The target is UPF0102 protein NE0719, from Pseudomonadota: MSSAGNKGSDAEQCAAAFLQQQKLTLLEKNYRCRFGEIDLIMREDDTVVFVEVRMRSSDRFGGAAASITAAKQSRLIRTARHYLAGHEGDFPCRFDAVLISGNRENEIEWIRNAFDES

The starting antibody Fv is: VH: EVQLVESGGGLVQPGRSLRLSCAASGFALSKYKMHWVRQAPGKGLEWVSGIRGESDLAGYADSVKGRFIISRDNAKNSLHLQMNSLRVEDTALYYCAKEWTEEDDDDDGGTDFVFDVWGQGTTVTVSS VL: QSVLTQPPSVSGAPGQRVTISCTGSSSNVDLEDGVHWYQQLPGTAPKLLIYDYSKRRSGVPDRFSGSKSGTSASLAITGLQAEDEADYYCQSISLNRRRIVFGGGTRLTVL

Predicted complex (target, then binder):
Amino acid sequence: MSSAGNKGSDAEQCAAAFLQQQKLTLLEKNYRCRFGEIDLIMREDDTVVFVEVRMRSSDRFGGAAASITAAKQSRLIRTARHYLAGHEGDFPCRFDAVLISGNRENEIEWIRNAFDES
Amino acid sequence: EVQLVESGGGLVQPGRSLRLSCAASGFALSKYKMHWVRQAPGKGLEWVSGIRGESDLAGYADSVKGRFIISRDNAKNSLHLQMNSLRVEDTALYYCAKEWTEEDDDDDGGTDFVFDVWGQGTTVTVSS
Amino acid sequence: QSVLTQPPSVSGAPGQRVTISCTGSSSNVDLEDGVHWYQQLPGTAPKLLIYDYSKRRSGVPDRFSGSKSGTSASLAITGLQAEDEADYYCQSISLNRRRIVFGGGTRLTVL
Repeated sequence: MSSAGNKGSDAEQCAAAFLQQQKLTLLEKNYRCRFGEIDLIMREDDTVVFVEVRMRSSDRFGGAAASITAAKQSRLIRTARHYLAGHEGDFPCRFDAVLISGNRENEIEWIRNAFDES
Repeated sequence: EVQLVESGGGLVQPGRSLRLSCAASGFALSKYKMHWVRQAPGKGLEWVSGIRGESDLAGYADSVKGRFIISRDNAKNSLHLQMNSLRVEDTALYYCAKEWTEEDDDDDGGTDFVFDVWGQGTTVTVSS
Repeated sequence: QSVLTQPPSVSGAPGQRVTISCTGSSSNVDLEDGVHWYQQLPGTAPKLLIYDYSKRRSGVPDRFSGSKSGTSASLAITGLQAEDEADYYCQSISLNRRRIVFGGGTRLTVL
């Protein structure tokens, strides 16, 4: 099996481990519903944190790499609400991003509140 | 094989407490999202509360928030509902329900929040 | 009042077709998150019939079918039989309130 097909999964595992070292608890990986998917779902205290993980080559370091399009934001928000319904409905939530540079292993940029639910 | 059995219902006075239990068999309760759904006499179904299998986090209907506490005991494979400050309006048949977990890509999504197994319910009557 | 509206009752003769509607009653219950249908025979617990608008649970006869059009979903029962006499509930979610919601229920009478 080619490891190239697992690079996204490796990045997600790396991001999860990093966030756990920052005292977040992993709730779920790769949550999917008809509206989209969320790479990592974490908990920090009473807040549910939805995390978009991006893996970049070394030549992709830029402000634009941290941006999540409005269309992607809308899908992430709807997917998050789908996850929360009926089980964690009263807890606050936020959306973070984790950027991992593939060519410079263990370079991690964690962007808290990458966008809001509005 | 897969079965849910509720217990703990009864007649209580307003303002008192009652604890419901739901014994699960044929599956590990910790792997599934679980719910309480109630039905007042002659009325429809009303979702009450839900909890994820391995999380302490839970959701509640507005009508019971702050008064009811859902919990689970994974060692005993049981779900519980602590009902405090009971009101006449809480009179109902209380069902334990298991949410279906989708594992097959052939489904187009939308299988979340589907209750595939229900118990027969336990009756709570709140009356002075 | 219920955020999912169903007719309180419907009736039909044996062999006929009946439909039961389920319509969102607020802007945050748009039925795009799935609609599921349950049958409750008298004195029994609800049973899942249809999930995700139109998919039949294993063991449910194909005379039960579901569909969605716009902001309304429907359960259709063809070849009506006496044992179909029951209460029927639709169910979806309210994303803005983050909760599971049921319709008010429809009593089917077989004449």

The site centres on a target helix and the loop after it, from Arg78 to Phe91, with Arg32 to Phe35 and strand residues such as Leu27 nearby. Antibody residues are marked VH or VL and numbered sequentially along each chain; unmarked residues are the target's. All structures and binding effects here are computed predictions, not experimental findings.

## Mutant 1

VL Asp30 forms a salt bridge with Arg78. What does the longer glutamate do in its place?

Prediction: Computed binding goes up, and this becomes the working design. VL Glu30 has no steady target contact, and VL Leu95 loses its packing against Arg78, so the contacts do not explain the gain.

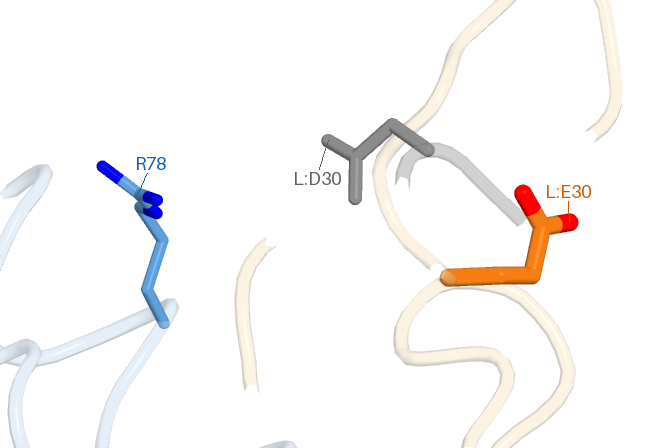
Glutamate (orange) in place of VL Asp30 (gray), with target Arg78 (blue). These views use one predicted model apiece and draw its polar contacts as dashes; the text follows the consensus of the predictions, so the two can differ.

## Mutant 2

VH Lys33 rests against His87, while VH Ile51 grazes Gly86 and His87. What happens with alanine in place of VH Lys33 and glutamine in place of VH Ile51?

Prediction: Predicted binding is reduced, and neither is kept. Both positions still reach His87, and VH Arg52 gains a hydrogen bond to it, leaving no clear cause.

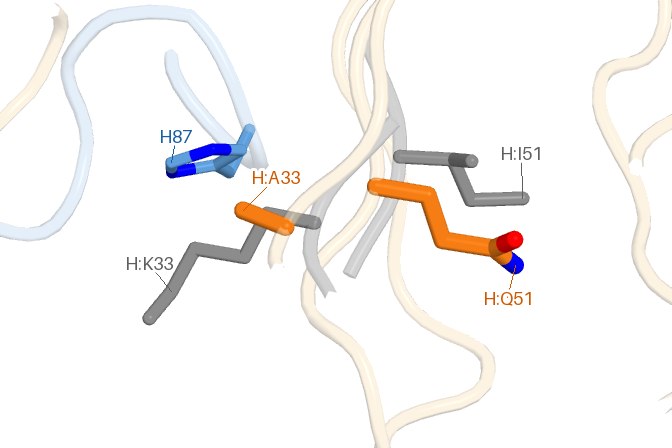
Alanine in place of VH Lys33 and glutamine in place of VH Ile51, with His87.

## Mutant 3

VL Asp33 pairs with Arg34, touches Phe35 and hydrogen-bonds to His82; VL Gly34 brushes Arg34. VL Arg98 lies against Leu84 and Gly89, bonds to the Gly86 and Phe91 backbones, and pairs with Glu117. What if leucine, serine and aspartate take their respective places?

Prediction: Computed binding drops sharply, and the working design stands. No reliable complex emerges. Reversing the charge beside Glu117 may contribute, but no substitution is tested alone.

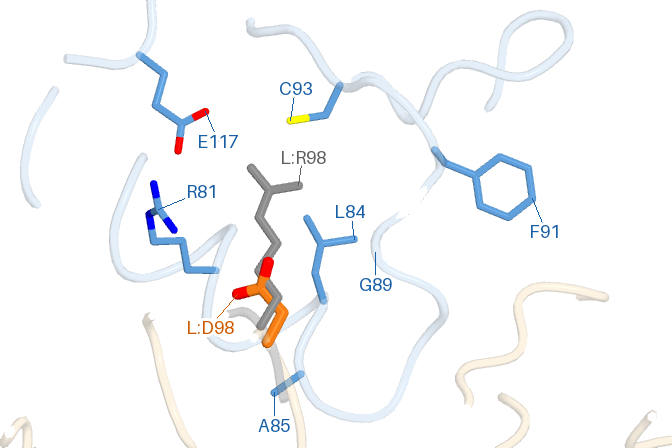
Aspartate in place of VL Arg98, with Leu84, Phe91 and Glu117.

## Mutant 4

VH Arg52 bonds to the Tyr83 backbone, touches His87 and forms a salt bridge with Glu88. How does glycine fare there, alongside alanine in place of VL Asp33, which pairs with Arg34, and asparagine in place of VL Tyr53, which skims it?

Prediction: The mutant is set aside, as predicted binding is reduced. VH Gly52 has no lasting contact, VL Ala33 keeps only Phe35, and VL Asn53 still skims Arg34. VH His35 also loses His87. Removing the arginine's interactions is a plausible cause.

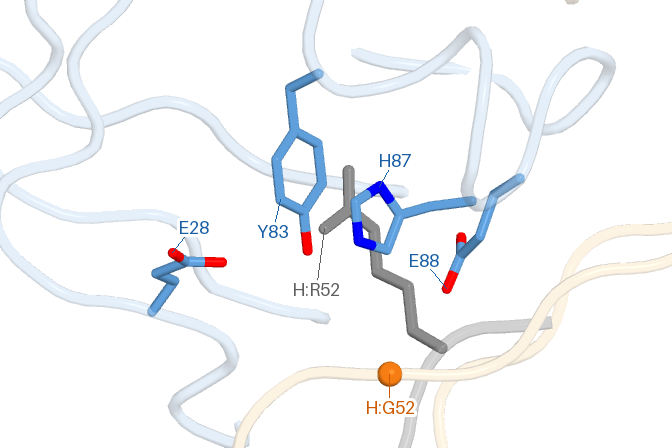
Glycine in place of VH Arg52, with Tyr83, His87 and Glu88.

## Mutant 5

What does tyrosine alone do in place of VH Arg52, against Tyr83, His87 and Glu88?

Prediction: Predicted binding is greatly reduced, so arginine stays. The antibody cannot be placed with confidence. Bulk apparently cannot replace arginine's charge and flexible hydrogen-bonding reach.

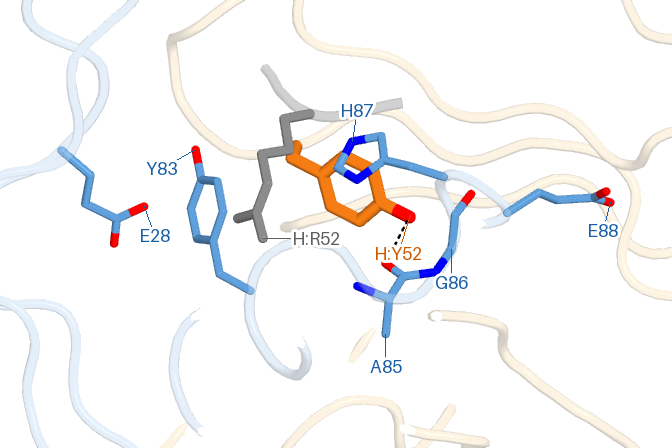
Tyrosine in place of VH Arg52, with Tyr83, His87 and Glu88.

## Mutant 6

VH Leu57 sits against Arg43, Glu88 and Phe91. What follows with its isomer, isoleucine, in its place?

Prediction: Predicted binding is essentially unchanged, and leucine remains. VH Ile57 touches Leu27 and Glu88, while VH His35 loses its hydrogen bond to His87. The position seems to tolerate another hydrophobic shape.

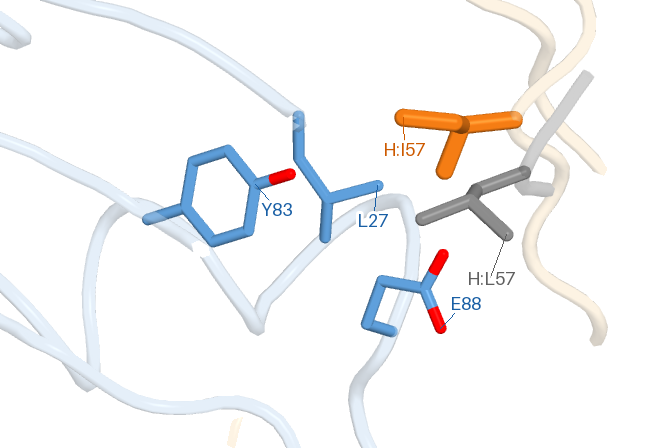
Isoleucine in place of VH Leu57, with Leu27, Tyr83 and Glu88, the old binder overlaid on the new pose.

## Mutant 7

VH Ile51 lightly contacts Gly86 and His87, and VL Arg99 forms a salt bridge with Asp90. What about phenylalanine in place of the first and proline in place of the second?

Prediction: Computed binding falls steeply, and both are discarded. There is no dependable structure to inspect. Proline removes the charge and may distort CDR-L3, while phenylalanine could crowd CDR-H2.

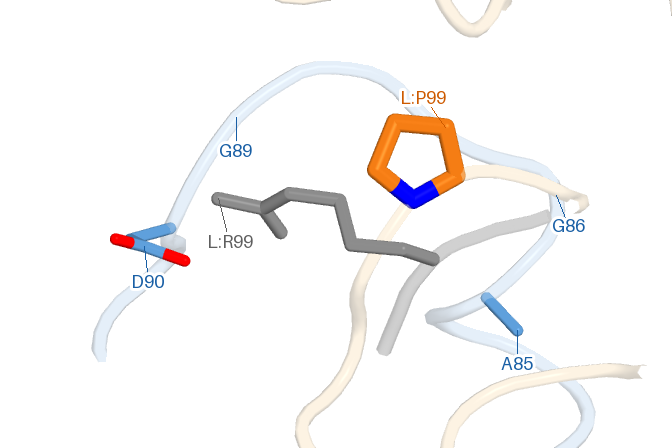
Proline in place of VL Arg99, with Gly86, Gly89 and Asp90.

## Mutant 8

VH Leu57 has mixed neighbours: basic Arg43, acidic Glu88 and aromatic Phe91. How does glutamate fare in its place?

Prediction: Leucine stays, because computed binding goes far down, with no trustworthy bound arrangement. A carboxylate probably suits this partly hydrophobic patch poorly and may repel Glu88.

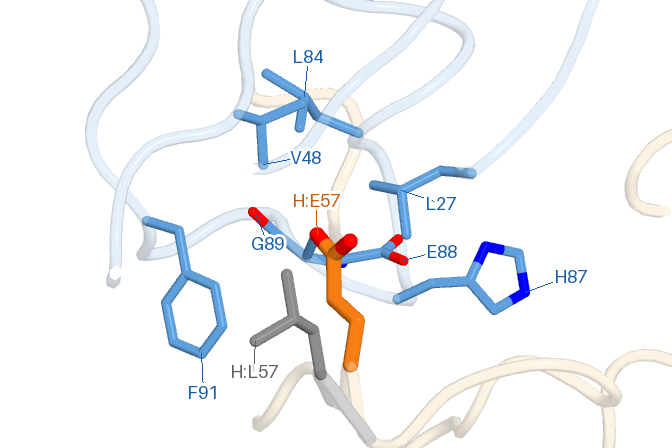
Glutamate in place of VH Leu57, overlaid on the earlier pose, with Leu27, Val48, Glu88 and Phe91.

## Mutant 9

VH Ile51, VH Arg52 and VL Arg98 all meet the loop around His87, the first only faintly. What do glutamine, lysine and threonine do in their respective places?

Prediction: Predicted binding is much reduced, and none is carried forward. The complex is too uncertain to read. Lysine keeps the charge but changes the hydrogen-bond geometry, and threonine cannot form the Glu117 salt bridge; either could matter.

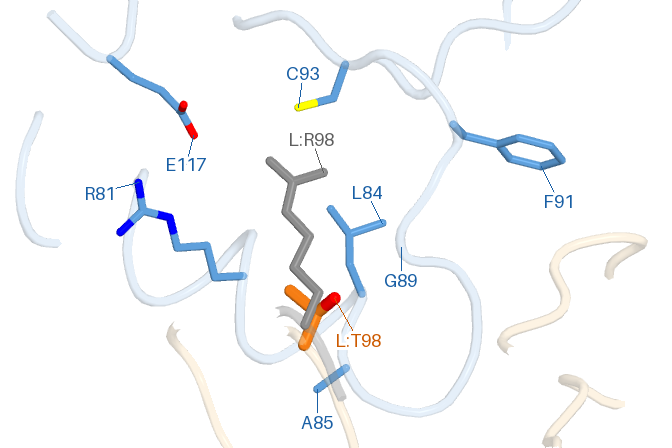
Threonine in place of VL Arg98, with Leu84, Phe91 and Glu117.

## Mutant 10

VL Glu32 touches Phe35 and pairs with Arg78, while VL Arg98 pairs with Glu117. What results from asparagine in place of each?

Prediction: A large fall in computed binding leaves the working design as it is. No convincing complex forms in the model, perhaps because neutral amides cannot sustain those salt bridges.

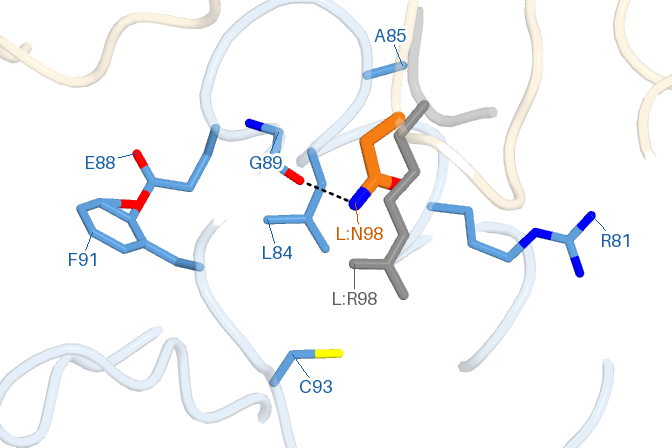
Asparagine in place of VL Arg98, with Leu84, Gly89 and Phe91.

## Mutant 11

VL Leu95, in CDR-L3, nestles against Phe35, Arg81 and His82. What does glutamine do in its place?

Prediction: Computed binding goes down, so leucine is retained. VL Gln95 only grazes Arg78, Arg81 and His82, and VL Asn96 loses its hydrogen bond to Arg81. New polar contacts, VH Asp112 to His82 and VL Asp33 to Arg78, apparently do not repay the lost hydrophobic packing.

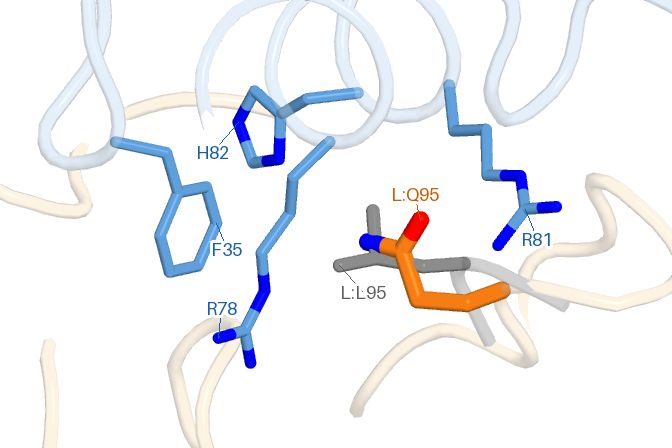
Glutamine in place of VL Leu95, with Phe35, Arg78, Arg81 and His82.

## Mutant 12

VH Asp56 pairs with Arg43, VH Leu57 reaches Phe91, and VL Arg98 bonds to the target loop's backbone. What if glycine, histidine and threonine take their respective places?

Prediction: Predicted binding is severely reduced, and all are dropped. No reliable pose is found. Lost salt bridges and a more polar VH residue 57 are possible causes that cannot be separated.

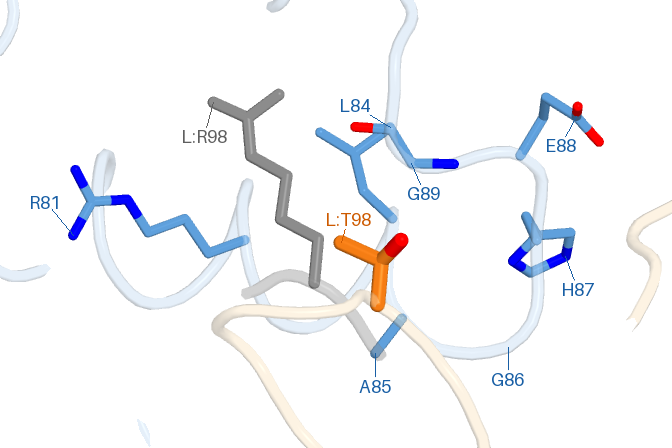
Threonine in place of VL Arg98, with Leu84, Gly86 and Gly89.

## Mutant 13

VH Leu57 contacts Arg43, Glu88 and Phe91, whereas VH Gly109, in CDR-H3, has no stable partner. What happens with phenylalanine in place of the leucine and tyrosine in place of the glycine?

Prediction: Predicted binding is improved, and both join the working design. VH Phe57 meets Leu27, Val48, Tyr83 and His87, while VH Tyr109 lies along Arg32, Cys33 and Arg34. The antibody shifts: VH Tyr60 gains a backbone hydrogen bond with Gly86, and VH Lys33 and VH His35 release His87. Either ring, or both, may help by burying more surface.

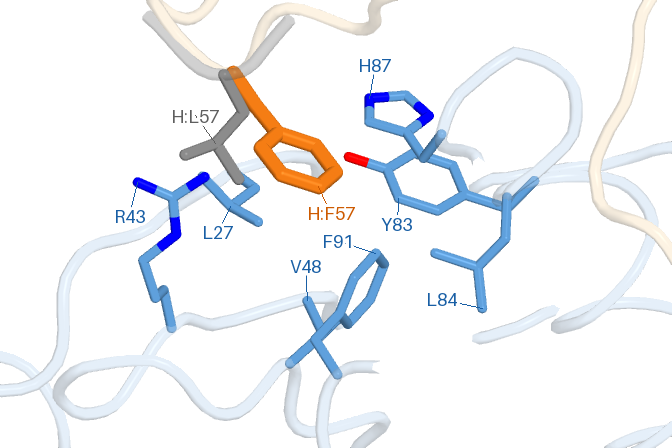
Phenylalanine in place of VH Leu57, with Leu27, Val48, Tyr83 and His87, the old binder overlaid on the new pose.

## Mutant 14

VH Glu99 now lacks a steady contact, VL Asp33 engages Arg34, Phe35 and His82, and VL Arg99 pairs with Glu88. What do glutamine, alanine and lysine do in their respective places?

Prediction: Computed binding goes up, and all are kept. VH Gln99 remains unengaged, while VL Ala33 touches Phe35 and VL Lys99 touches Glu88, both without salt bridges. Elsewhere, VH Asp107 pairs with Arg32 and VL Glu32 settles against Phe35. These gains may compensate, but no single substitution can be credited.

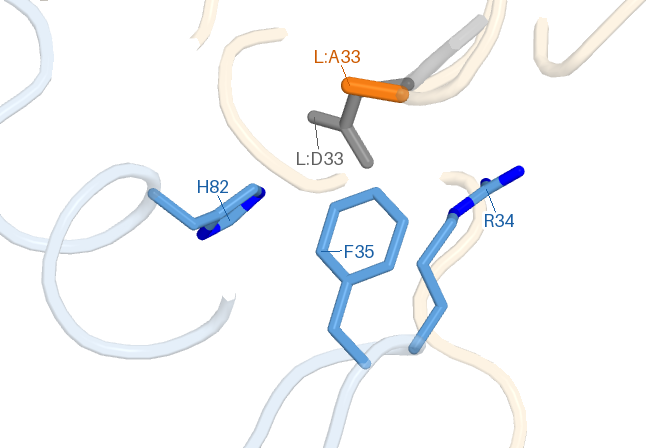
Alanine in place of VL Asp33, with Arg34, Phe35 and His82.

## What the predictions favor

Mutant 14 is the best design overall, carrying VH Phe57, Gln99 and Tyr109 with VL Glu30, Ala33 and Lys99. Its predicted binding is greatly improved over the start, with moderate confidence in the modelled interface.

Its sequence is: VH: EVQLVESGGGLVQPGRSLRLSCAASGFALSKYKMHWVRQAPGKGLEWVSGIRGESDFAGYADSVKGRFIISRDNAKNSLHLQMNSLRVEDTALYYCAKQWTEEDDDDDYGTDFVFDVWGQGTTVTVSS VL: QSVLTQPPSVSGAPGQRVTISCTGSSSNVELEAGVHWYQQLPGTAPKLLIYDYSKRRSGVPDRFSGSKSGTSASLAITGLQAEDEADYYCQSISLNRRKIVFGGGTRLTVL

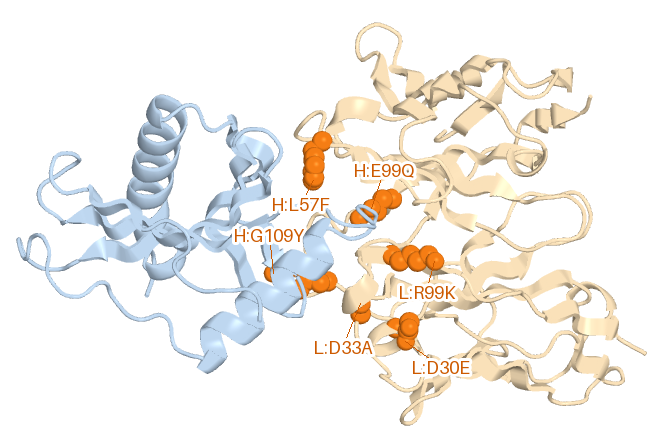
The final complex, with the target pale blue, the binder pale orange and side chains changed from the start as orange spheres.

The predictions favor hydrophobic side chains at VH 57, facing Leu27, Val48 and Phe91, and at VL 95, against Phe35 and the helix. Aromatic rings at VH 57 and VH 109 are favored as a pair. Acidic VH Asp107, VL Glu32 and VL Asp52 complement Arg32, Arg78 and Arg34 respectively, though not every salt bridge needs preserving.

Arginine is preferred at VH 52, where it bonds to the Tyr83 backbone and, in the final pose, pairs with Glu28. VL Arg98, which holds the target loop's backbone, also looks worth keeping: every mutant lacking it has far lower predicted binding, although each carries other substitutions. The clearest things to avoid are tyrosine at VH 52, glutamate at VH 57 and glutamine at VL 95.